The DUF551 domain-containing protein from Blautia hansenii poses a mixed chemical problem: its site combines oily and aromatic side chains with loops rich in acidic residues and a short basic tail. A binder must bury nonpolar surface without stranding charges.

The target sequence: MNVLEKILEEIKEATFQEDAPIYMGDMEVDGYVRASRIEEIIRSHMDDGSKSDWIPCSERLPEKPVFGEDSYIVQTNNIITPFSAFWDGEEWTDVSDDKVKGVIAWQPLPKRYKGK

The starting binder, an antibody Fv: VH: QVQLLESGGKLVKPGGSLRLSCAASGFTFSKYYMIWIRQAPGKGLEWISYISSNGKTIIYADSLMGRFTISRDNAKNSLYLQMNSLRTEDTAVYYCARQDVVQIGWRLFRTRLEHWGQGTLVTVSS VL: DIVMTQSPLSLPVTPGEPASISCRSSQSVEDDDGYNYLEWYLQKPGQSPQLLIYLASNRASGVPDRFSGSGSGTDFTLKISRVEAEDAGVYYCMQQYNYRGTFGGGTKVEIK

This is the structural model for those sequences.
Amino acid sequence: MNVLEKILEEIKEATFQEDAPIYMGDMEVDGYVRASRIEEIIRSHMDDGSKSDWIPCSERLPEKPVFGEDSYIVQTNNIITPFSAFWDGEEWTDVSDDKVKGVIAWQPLPKRYKGK
Amino acid sequence: QVQLLESGGKLVKPGGSLRLSCAASGFTFSKYYMIWIRQAPGKGLEWISYISSNGKTIIYADSLMGRFTISRDNAKNSLYLQMNSLRTEDTAVYYCARQDVVQIGWRLFRTRLEHWGQGTLVTVSS
Amino acid sequence: DIVMTQSPLSLPVTPGEPASISCRSSQSVEDDDGYNYLEWYLQKPGQSPQLLIYLASNRASGVPDRFSGSGSGTDFTLKISRVEAEDAGVYYCMQQYNYRGTFGGGTKVEIK
Repeated sequence: MNVLEKILEEIKEATFQEDAPIYMGDMEVDGYVRASRIEEIIRSHMDDGSKSDWIPCSERLPEKPVFGEDSYIVQTNNIITPFSAFWDGEEWTDVSDDKVKGVIAWQPLPKRYKGK
Repeated sequence: QVQLLESGGKLVKPGGSLRLSCAASGFTFSKYYMIWIRQAPGKGLEWISYISSNGKTIIYADSLMGRFTISRDNAKNSLYLQMNSLRTEDTAVYYCARQDVVQIGWRLFRTRLEHWGQGTLVTVSS
Repeated sequence: DIVMTQSPLSLPVTPGEPASISCRSSQSVEDDDGYNYLEWYLQKPGQSPQLLIYLASNRASGVPDRFSGSGSGTDFTLKISRVEAEDAGVYYCMQQYNYRGTFGGGTKVEIK
């Protein structure tokens, strides 16, 4: 399966299905997906061989989670070693739920290794 | 040792109100999400609500229809459940539980209810 | 809401024999990375529930290795390889995939 086919499969899987038809005006549509979700899927396949996956906080912050928080790898301005942190849409907190100050960049978590 | 102690359960009439408390000790309460769960006599467990460590994120079970309010006071190491418009079907033992965080590699999970209180009985009857 | 269905409702077991409890969710509780947000709890008579398994297959601290969890997506199983008298009680599965948790209806394990 080439990368374009894989992107199409992921968009299809992320598309909400409804019991009743969905309309935009008088036009029926088959379903919907958030534009941000489409961007996430496309971006996850664009970065093959990139030297850096870091996203500066000055460029953008992660999306607000649907509920609670999501987790990311963060780099702060005062701790050399990156670490995992929660993002609730407003602030960063560590595994002990302390506010993390000085986050300058973030990246998505690596996918789970599914070998063996 | 982590301890959770619920209190405030008593007999109330339908339509009444009651506030339950959960006193926490043996851990830094302000760093943990907390959950209320109930169990009607002879019935199964029912998840009610959870509240984030700073109190800003709150989620309720749909079945409560806005009758219950979860809150916390981190200075007093206490979790609360305000129950209004009580019905006979709210008769249950009410438990508080601590939501843990597990890290597997880089992944963080809010999972595991390893610590529960002993419960407090609320009876709603005329 | 995600409905959790357990079977059987009651499971009489002879000491030393294996036991198996099924839990099925109305929709997948598996995330994009293959983690399943499924937990198992045991409530012994007169006690608060205690955690046995988290993330479908990880044993909680202090839980004997005769307990094992398996499954993915919508179908999950708790197995007890050799039931002991102290294992009597009601077993619950619980999911918290979308932060709003739901419990299964319970499976009562009786020692016969």

HC and LC mark the binder's heavy and light chains, each numbered sequentially rather than by an antibody scheme. Plausible as they may seem, all structures and binding effects here are predictions, not measurements.

## Variant 1: HC 33, 57 and 110

HC Tyr33 hydrogen-bonds to target Glu69, HC Thr57 grazes Gly68, and HC Arg110 lies against Phe86 while pairing with Glu69 and Asp97. With HC p.Tyr33Glu, p.Thr57Val and p.Arg110Leu, would the complex be more or less stable?

Less stable, by prediction, with no reliable pose. Adding an acid and removing a positive charge beside target carboxylates is a plausible cause, though the substitutions are not separated.

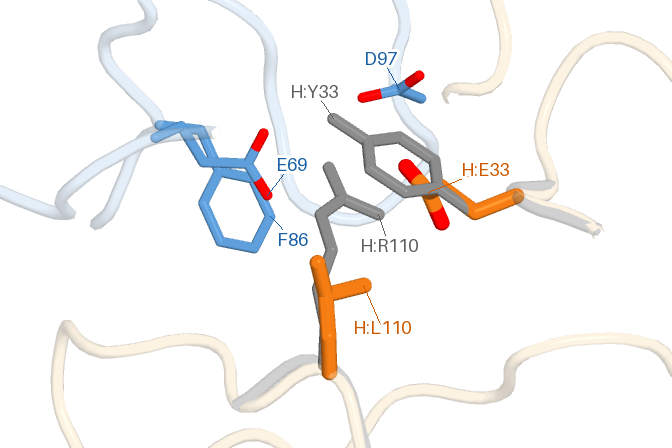
HC p.Arg110Leu and p.Tyr33Glu overlaid on the earlier pose near target Glu69, Phe86 and Asp97, with old side chains gray, new ones orange and target residues blue. In every panel, a dashed line is a polar contact in that particular model; some don't hold up in repeat predictions, and the text doesn't count them.

## Variant 2: HC 106

HC Trp106, in CDR-H3, rests on target Ile73, Pro82, Phe83 and Pro110, and its backbone hydrogen-bonds to Ser84. Does HC p.Trp106Leu help or hurt?

It is predicted to hurt, and the binder cannot be placed with confidence. Leucine is hydrophobic too, but probably cannot cover this patch as the broad indole ring does.

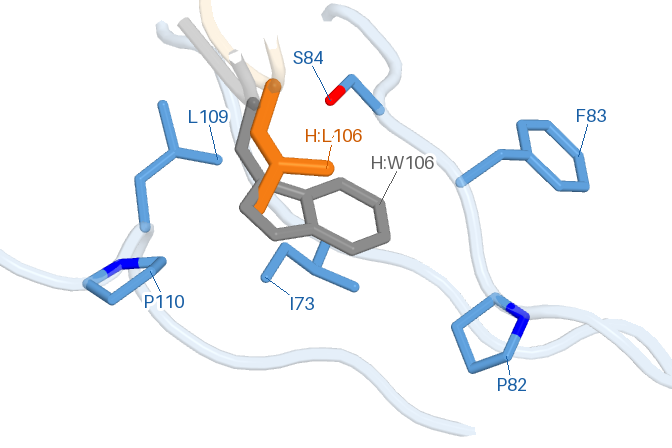
HC p.Trp106Leu beside target Ile73, Pro82, Phe83 and Pro110.

## Variant 3: HC 31 and 106

HC Lys31 touches target Ser96 and forms a salt bridge with Asp98; HC Trp106 covers the patch around Phe83. What do HC p.Lys31Gln and p.Trp106Gly do to binding?

They impair predicted binding and leave the pose uncertain. Glycine removes the ring and loosens the backbone, which could suffice, so little can be concluded about glutamine.

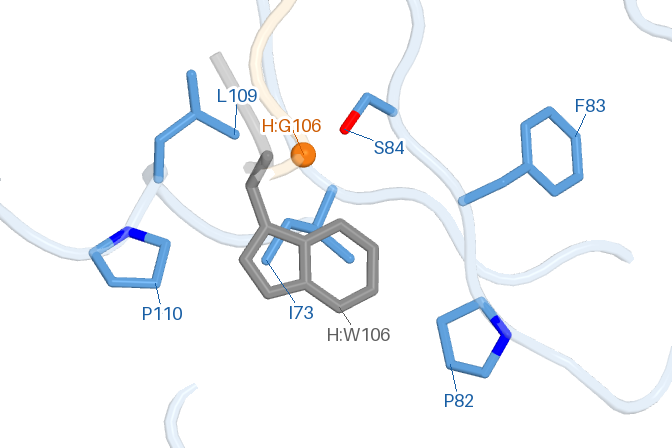
HC p.Trp106Gly overlaid on the earlier pose near target Ile73, Pro82 and Phe83.

## Variant 4: HC 53 and LC 33

HC Ser53 hydrogen-bonds to target Asp97, and LC Asp33 leans on Arg112. With HC p.Ser53Met and LC p.Asp33Ile, does the variant bind less or more avidly than the running best?

Less avidly, the model suggests, with no dependable pose. Both substitutions put oily side chains beside charges, and methionine cannot replace serine's hydroxyl; either may contribute.

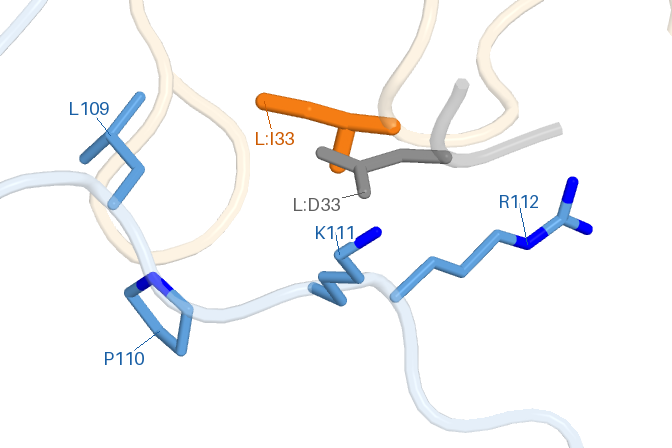
LC p.Asp33Ile beside target Lys111 and Arg112.

## Variant 5: HC 31, LC 32 and 33

HC Lys31 pairs with target Asp98, LC Asp32 brushes Lys114, and LC Asp33 meets Arg112. Would HC p.Lys31Leu with LC p.Asp32Leu and p.Asp33Thr make the complex more or less stable?

Less stable, as computed. No trustworthy pose shows why, and the cost cannot be assigned to any one lost charge.

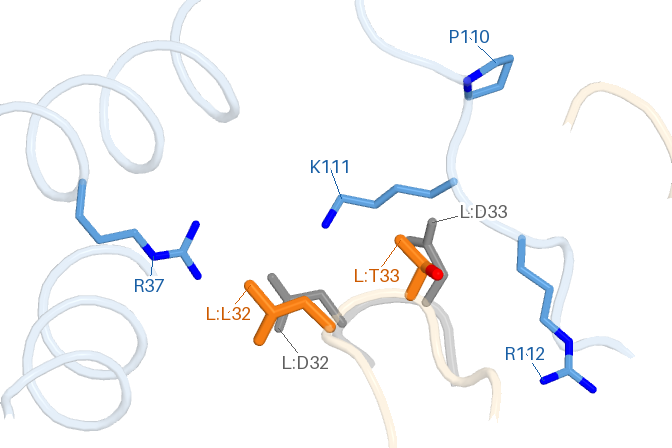
LC p.Asp33Thr and p.Asp32Leu overlaid on the earlier pose near target Lys111 and Arg112.

## Variant 6: HC 108 and 110, LC 99

HC Leu108 nestles among target Ser71, Ser84, Ala85, Phe86 and Val95. HC Arg110 bridges Glu69 and Asp97, while LC Tyr99 contacts Phe67 and hydrogen-bonds to the Glu69 backbone. Do HC p.Leu108Val, HC p.Arg110Gly and LC p.Tyr99Phe help or hurt?

They hurt in the prediction, and the pose becomes doubtful. Each removes something potentially useful: reach, charge or a hydroxyl.

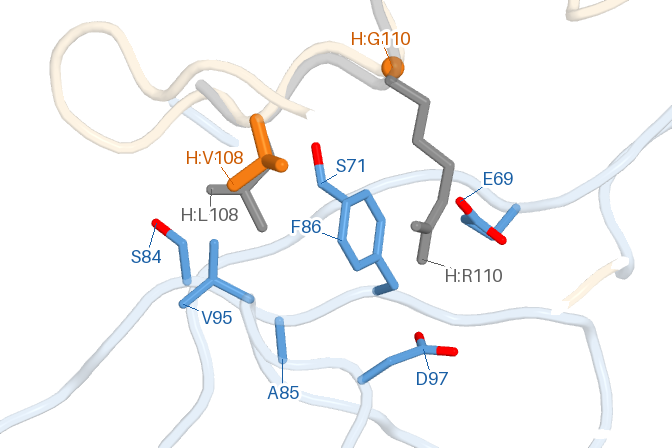
HC p.Leu108Val and p.Arg110Gly overlaid on the earlier pose near target Glu69, Phe86, Val95 and Asp97.

## Variant 7: LC 33, 98 and 99

LC Asp33 touches target Arg112, LC Asn98 has no lasting contact, and LC Tyr99 engages Phe67 and Glu69. What do LC p.Asp33Lys, p.Asn98Asp and p.Tyr99Trp do to binding?

They enhance predicted binding, and this becomes the running best. LC Lys33 makes a backbone-to-backbone hydrogen bond with target Arg112, LC Asp98 meets Phe67, and LC Trp99 spans Phe67 and Gly68. HC Gln103 and Arg107 gain hydrogen bonds to target Ser84 and the Leu109 backbone, while LC Gly34 loses its bond to Arg112. Wider coverage of the Phe67 loop may help, as may lysine near target Asp70, but the credit belongs to the set.

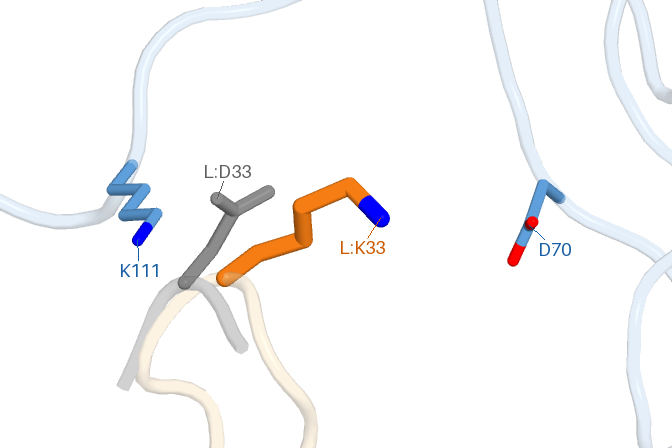
LC p.Asp33Lys near target Asp70 and Lys111, with the old binder overlaid on the new pose.

## Variant 8: HC 108

HC Leu108 fits against target Ser84, Ala85, Phe86 and Val95, its backbone bonded to Ser71. Does the HC p.Leu108Phe variant bind less or more avidly than the running best?

Far less avidly, by prediction, and no convincing pose emerges. The rigid ring probably overfills this hollow. Since the valine variant also fell short, albeit with other substitutions, shape seems to matter alongside hydrophobicity.

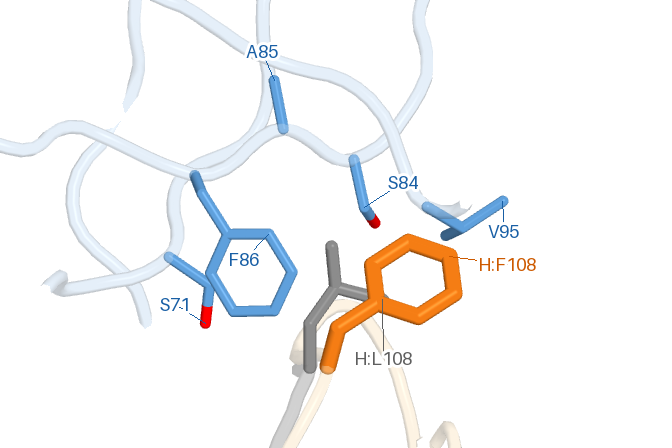
HC p.Leu108Phe overlaid on the earlier pose near target Ser71, Ala85, Phe86 and Val95.

## Variant 9: HC 33 and LC 30

HC Tyr33 now only skims target Glu69 and Asp97, and LC Glu30 forms a salt bridge with Lys114. With HC p.Tyr33Ala and LC p.Glu30Asp, would the complex be more or less stable?

Much less stable, the calculation indicates, with the pose unresolved. Aspartate may be too short to reach the lysine, or the tyrosine may brace neighbouring loops; its light contacts alone do not explain the loss.

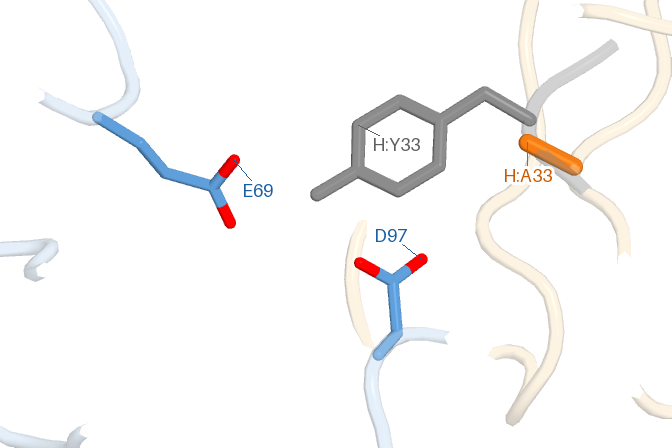
HC p.Tyr33Ala beside target Glu69 and Asp97.

## Variant 10: HC 57 and LC 97

HC Thr57 has no persistent partner, and LC Tyr97 just reaches target Phe67. Do HC p.Thr57Tyr and LC p.Tyr97Leu help or hurt?

They are predicted to help, and both join the running best. HC Tyr57 hydrogen-bonds to target Asp88, while LC Leu97 and Asp31 settle against Phe67. A longer hydrogen-bond donor and closer nonpolar packing apparently outweigh LC Asp32 approaching the like-charged target Asp70.

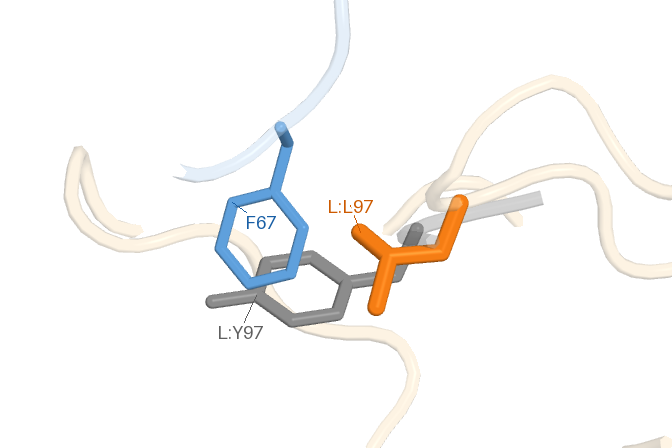
LC p.Tyr97Leu beside target Phe67.

## Variant 11: HC 57 and LC 33

HC Tyr57 bonds to target Asp88, and LC Lys33 now forms a salt bridge with Asp70 besides its backbone bond to Arg112. What do the reversions HC p.Tyr57Thr and LC p.Lys33Asp do to binding?

They severely impair modelled binding. The pose shifts: HC Thr57 rests on target Gly68, LC Asp33 scarcely meets Lys111 and Arg112, and HC Gln103 releases Ser84. Losing the links to both Asp70 and Asp88 probably matters, though their shares are unknown.

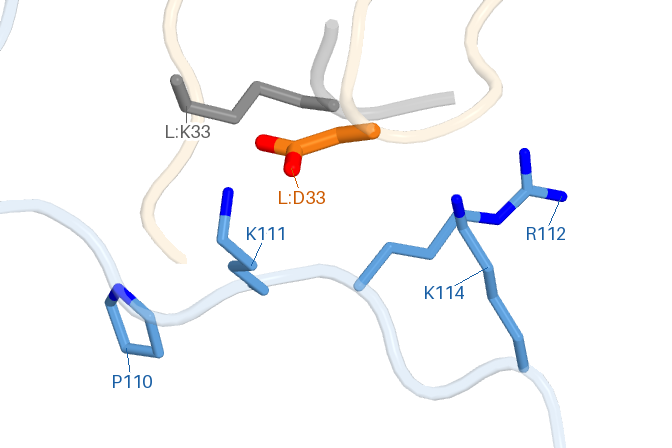
LC p.Lys33Asp near target Lys111 and Arg112, with the old binder overlaid on the new pose.

## Variant 12: LC 31 and 34

LC Asp31 lies against target Phe67, and LC Gly34 grazes Arg112 and Lys114. With LC p.Asp31Tyr and p.Gly34Gln, does the variant bind less or more avidly than the running best?

Far less avidly, according to the model. LC Gln34 contacts target Arg112, but LC Tyr31 finds no stable partner. Despite gains at target Glu69 and Asp88, HC Gln103 and Leu108 lose their hydrogen bonds to Ser84 and Ser71. Extra bulk in CDR-L1 may unsettle the seating of CDR-H3.

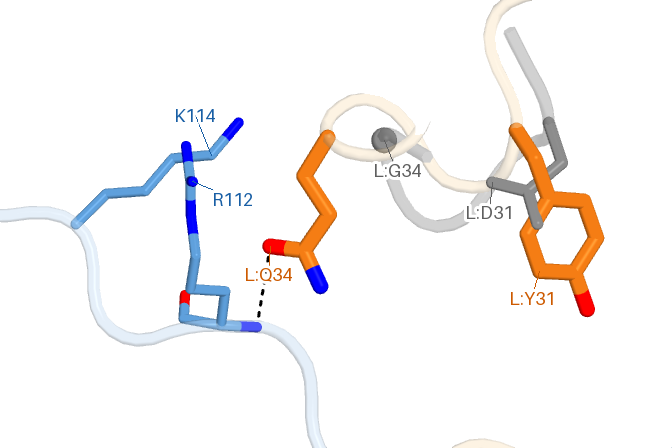
LC p.Gly34Gln and p.Asp31Tyr near target Arg112 and Lys114, with the old binder overlaid on the new pose.

## Variant 13: HC 109, LC 31 and 33

HC Phe109 brushes target Phe86, LC Asp31 touches Phe67, and LC Lys33 pairs with Asp70. Would HC p.Phe109Tyr with LC p.Asp31Thr and p.Lys33Gln make the complex more or less stable?

Much less stable, as predicted, with no credible pose. Neutral glutamine cannot keep the salt bridge, a likely cost, although the other substitutions may contribute.

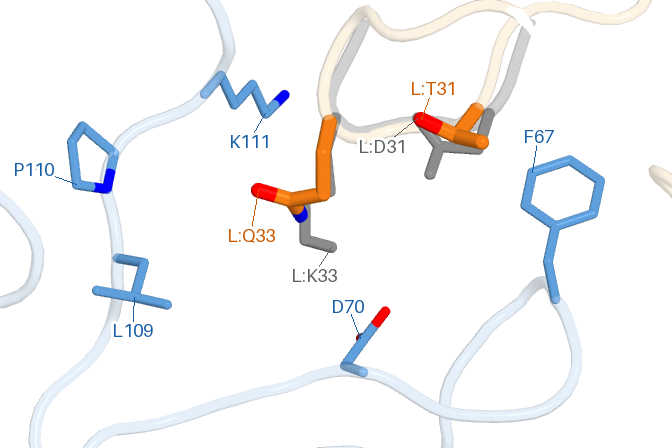
LC p.Lys33Gln and p.Asp31Thr overlaid on the earlier pose near target Phe67 and Asp70.

## Variant 14: HC 31

HC Lys31 touches target Ser96 and forms a salt bridge with Asp98. Does HC p.Lys31Ser help or hurt?

It helps predicted binding and becomes the running best. HC Ser31 hydrogen-bonds to the target Ser96 backbone, HC Lys56 gains a salt bridge with Asp88, and HC Tyr57 packs against that same aspartate. A short side chain with a close hydrogen bond may suit this spot better than a flexible ion pair. The earlier glutamine and leucine are larger, but neither appears alone.

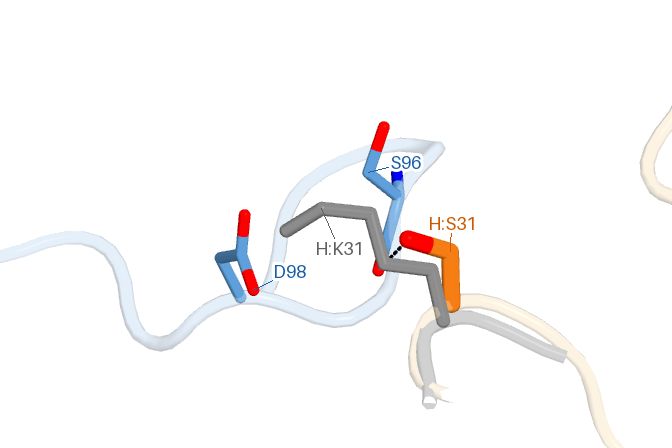
HC p.Lys31Ser beside target Ser96 and Asp98.

## What the target wants

The best design carries HC p.Lys31Ser and p.Thr57Tyr with LC p.Asp33Lys, p.Tyr97Leu, p.Asn98Asp and p.Tyr99Trp. It is predicted to bind far better than the start, with a confidently modelled interface.

Its sequence: VH: QVQLLESGGKLVKPGGSLRLSCAASGFTFSSYYMIWIRQAPGKGLEWISYISSNGKYIIYADSLMGRFTISRDNAKNSLYLQMNSLRTEDTAVYYCARQDVVQIGWRLFRTRLEHWGQGTLVTVSS VL: DIVMTQSPLSLPVTPGEPASISCRSSQSVEDDKGYNYLEWYLQKPGQSPQLLIYLASNRASGVPDRFSGSGSGTDFTLKISRVEAEDAGVYYCMQQLDWRGTFGGGTKVEIK

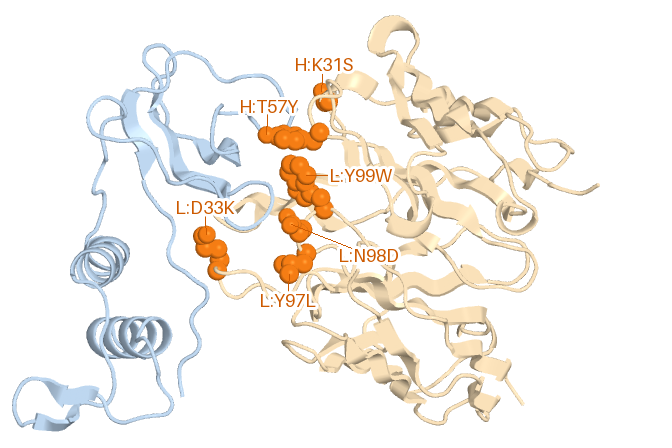
The whole final complex, with the target pale blue, the binder pale orange and side chains that differ from the start as orange spheres.

The predictions favor a hydrophobic CDR-H3 core: a broad aromatic at HC 106 over target Ile73, Pro82 and Phe83, and leucine at HC 108 against Phe86 and Val95. LC Leu97, Asp98 and Trp99 cover the target's Phe67 loop, though each is supported only in combination.

Around this core they favor positive charges facing the target's acids: HC Arg110 at Glu69 and Asp97, HC Lys56 at Asp88, Glu90 and Glu91, and LC Lys33 at Asp70. LC Glu30 complements target Lys114. Hydroxyls suit HC 31, 53 and 57, reaching the target's Ser96 backbone, Asp97 and Asp88 respectively.

They disfavor shrinking HC Trp106 or putting a ring at HC 108. On the weaker evidence of combined substitutions, they also argue against replacing HC Tyr33, removing the positive charge at HC 110 or LC 33, and adding bulk at LC 31 and 34.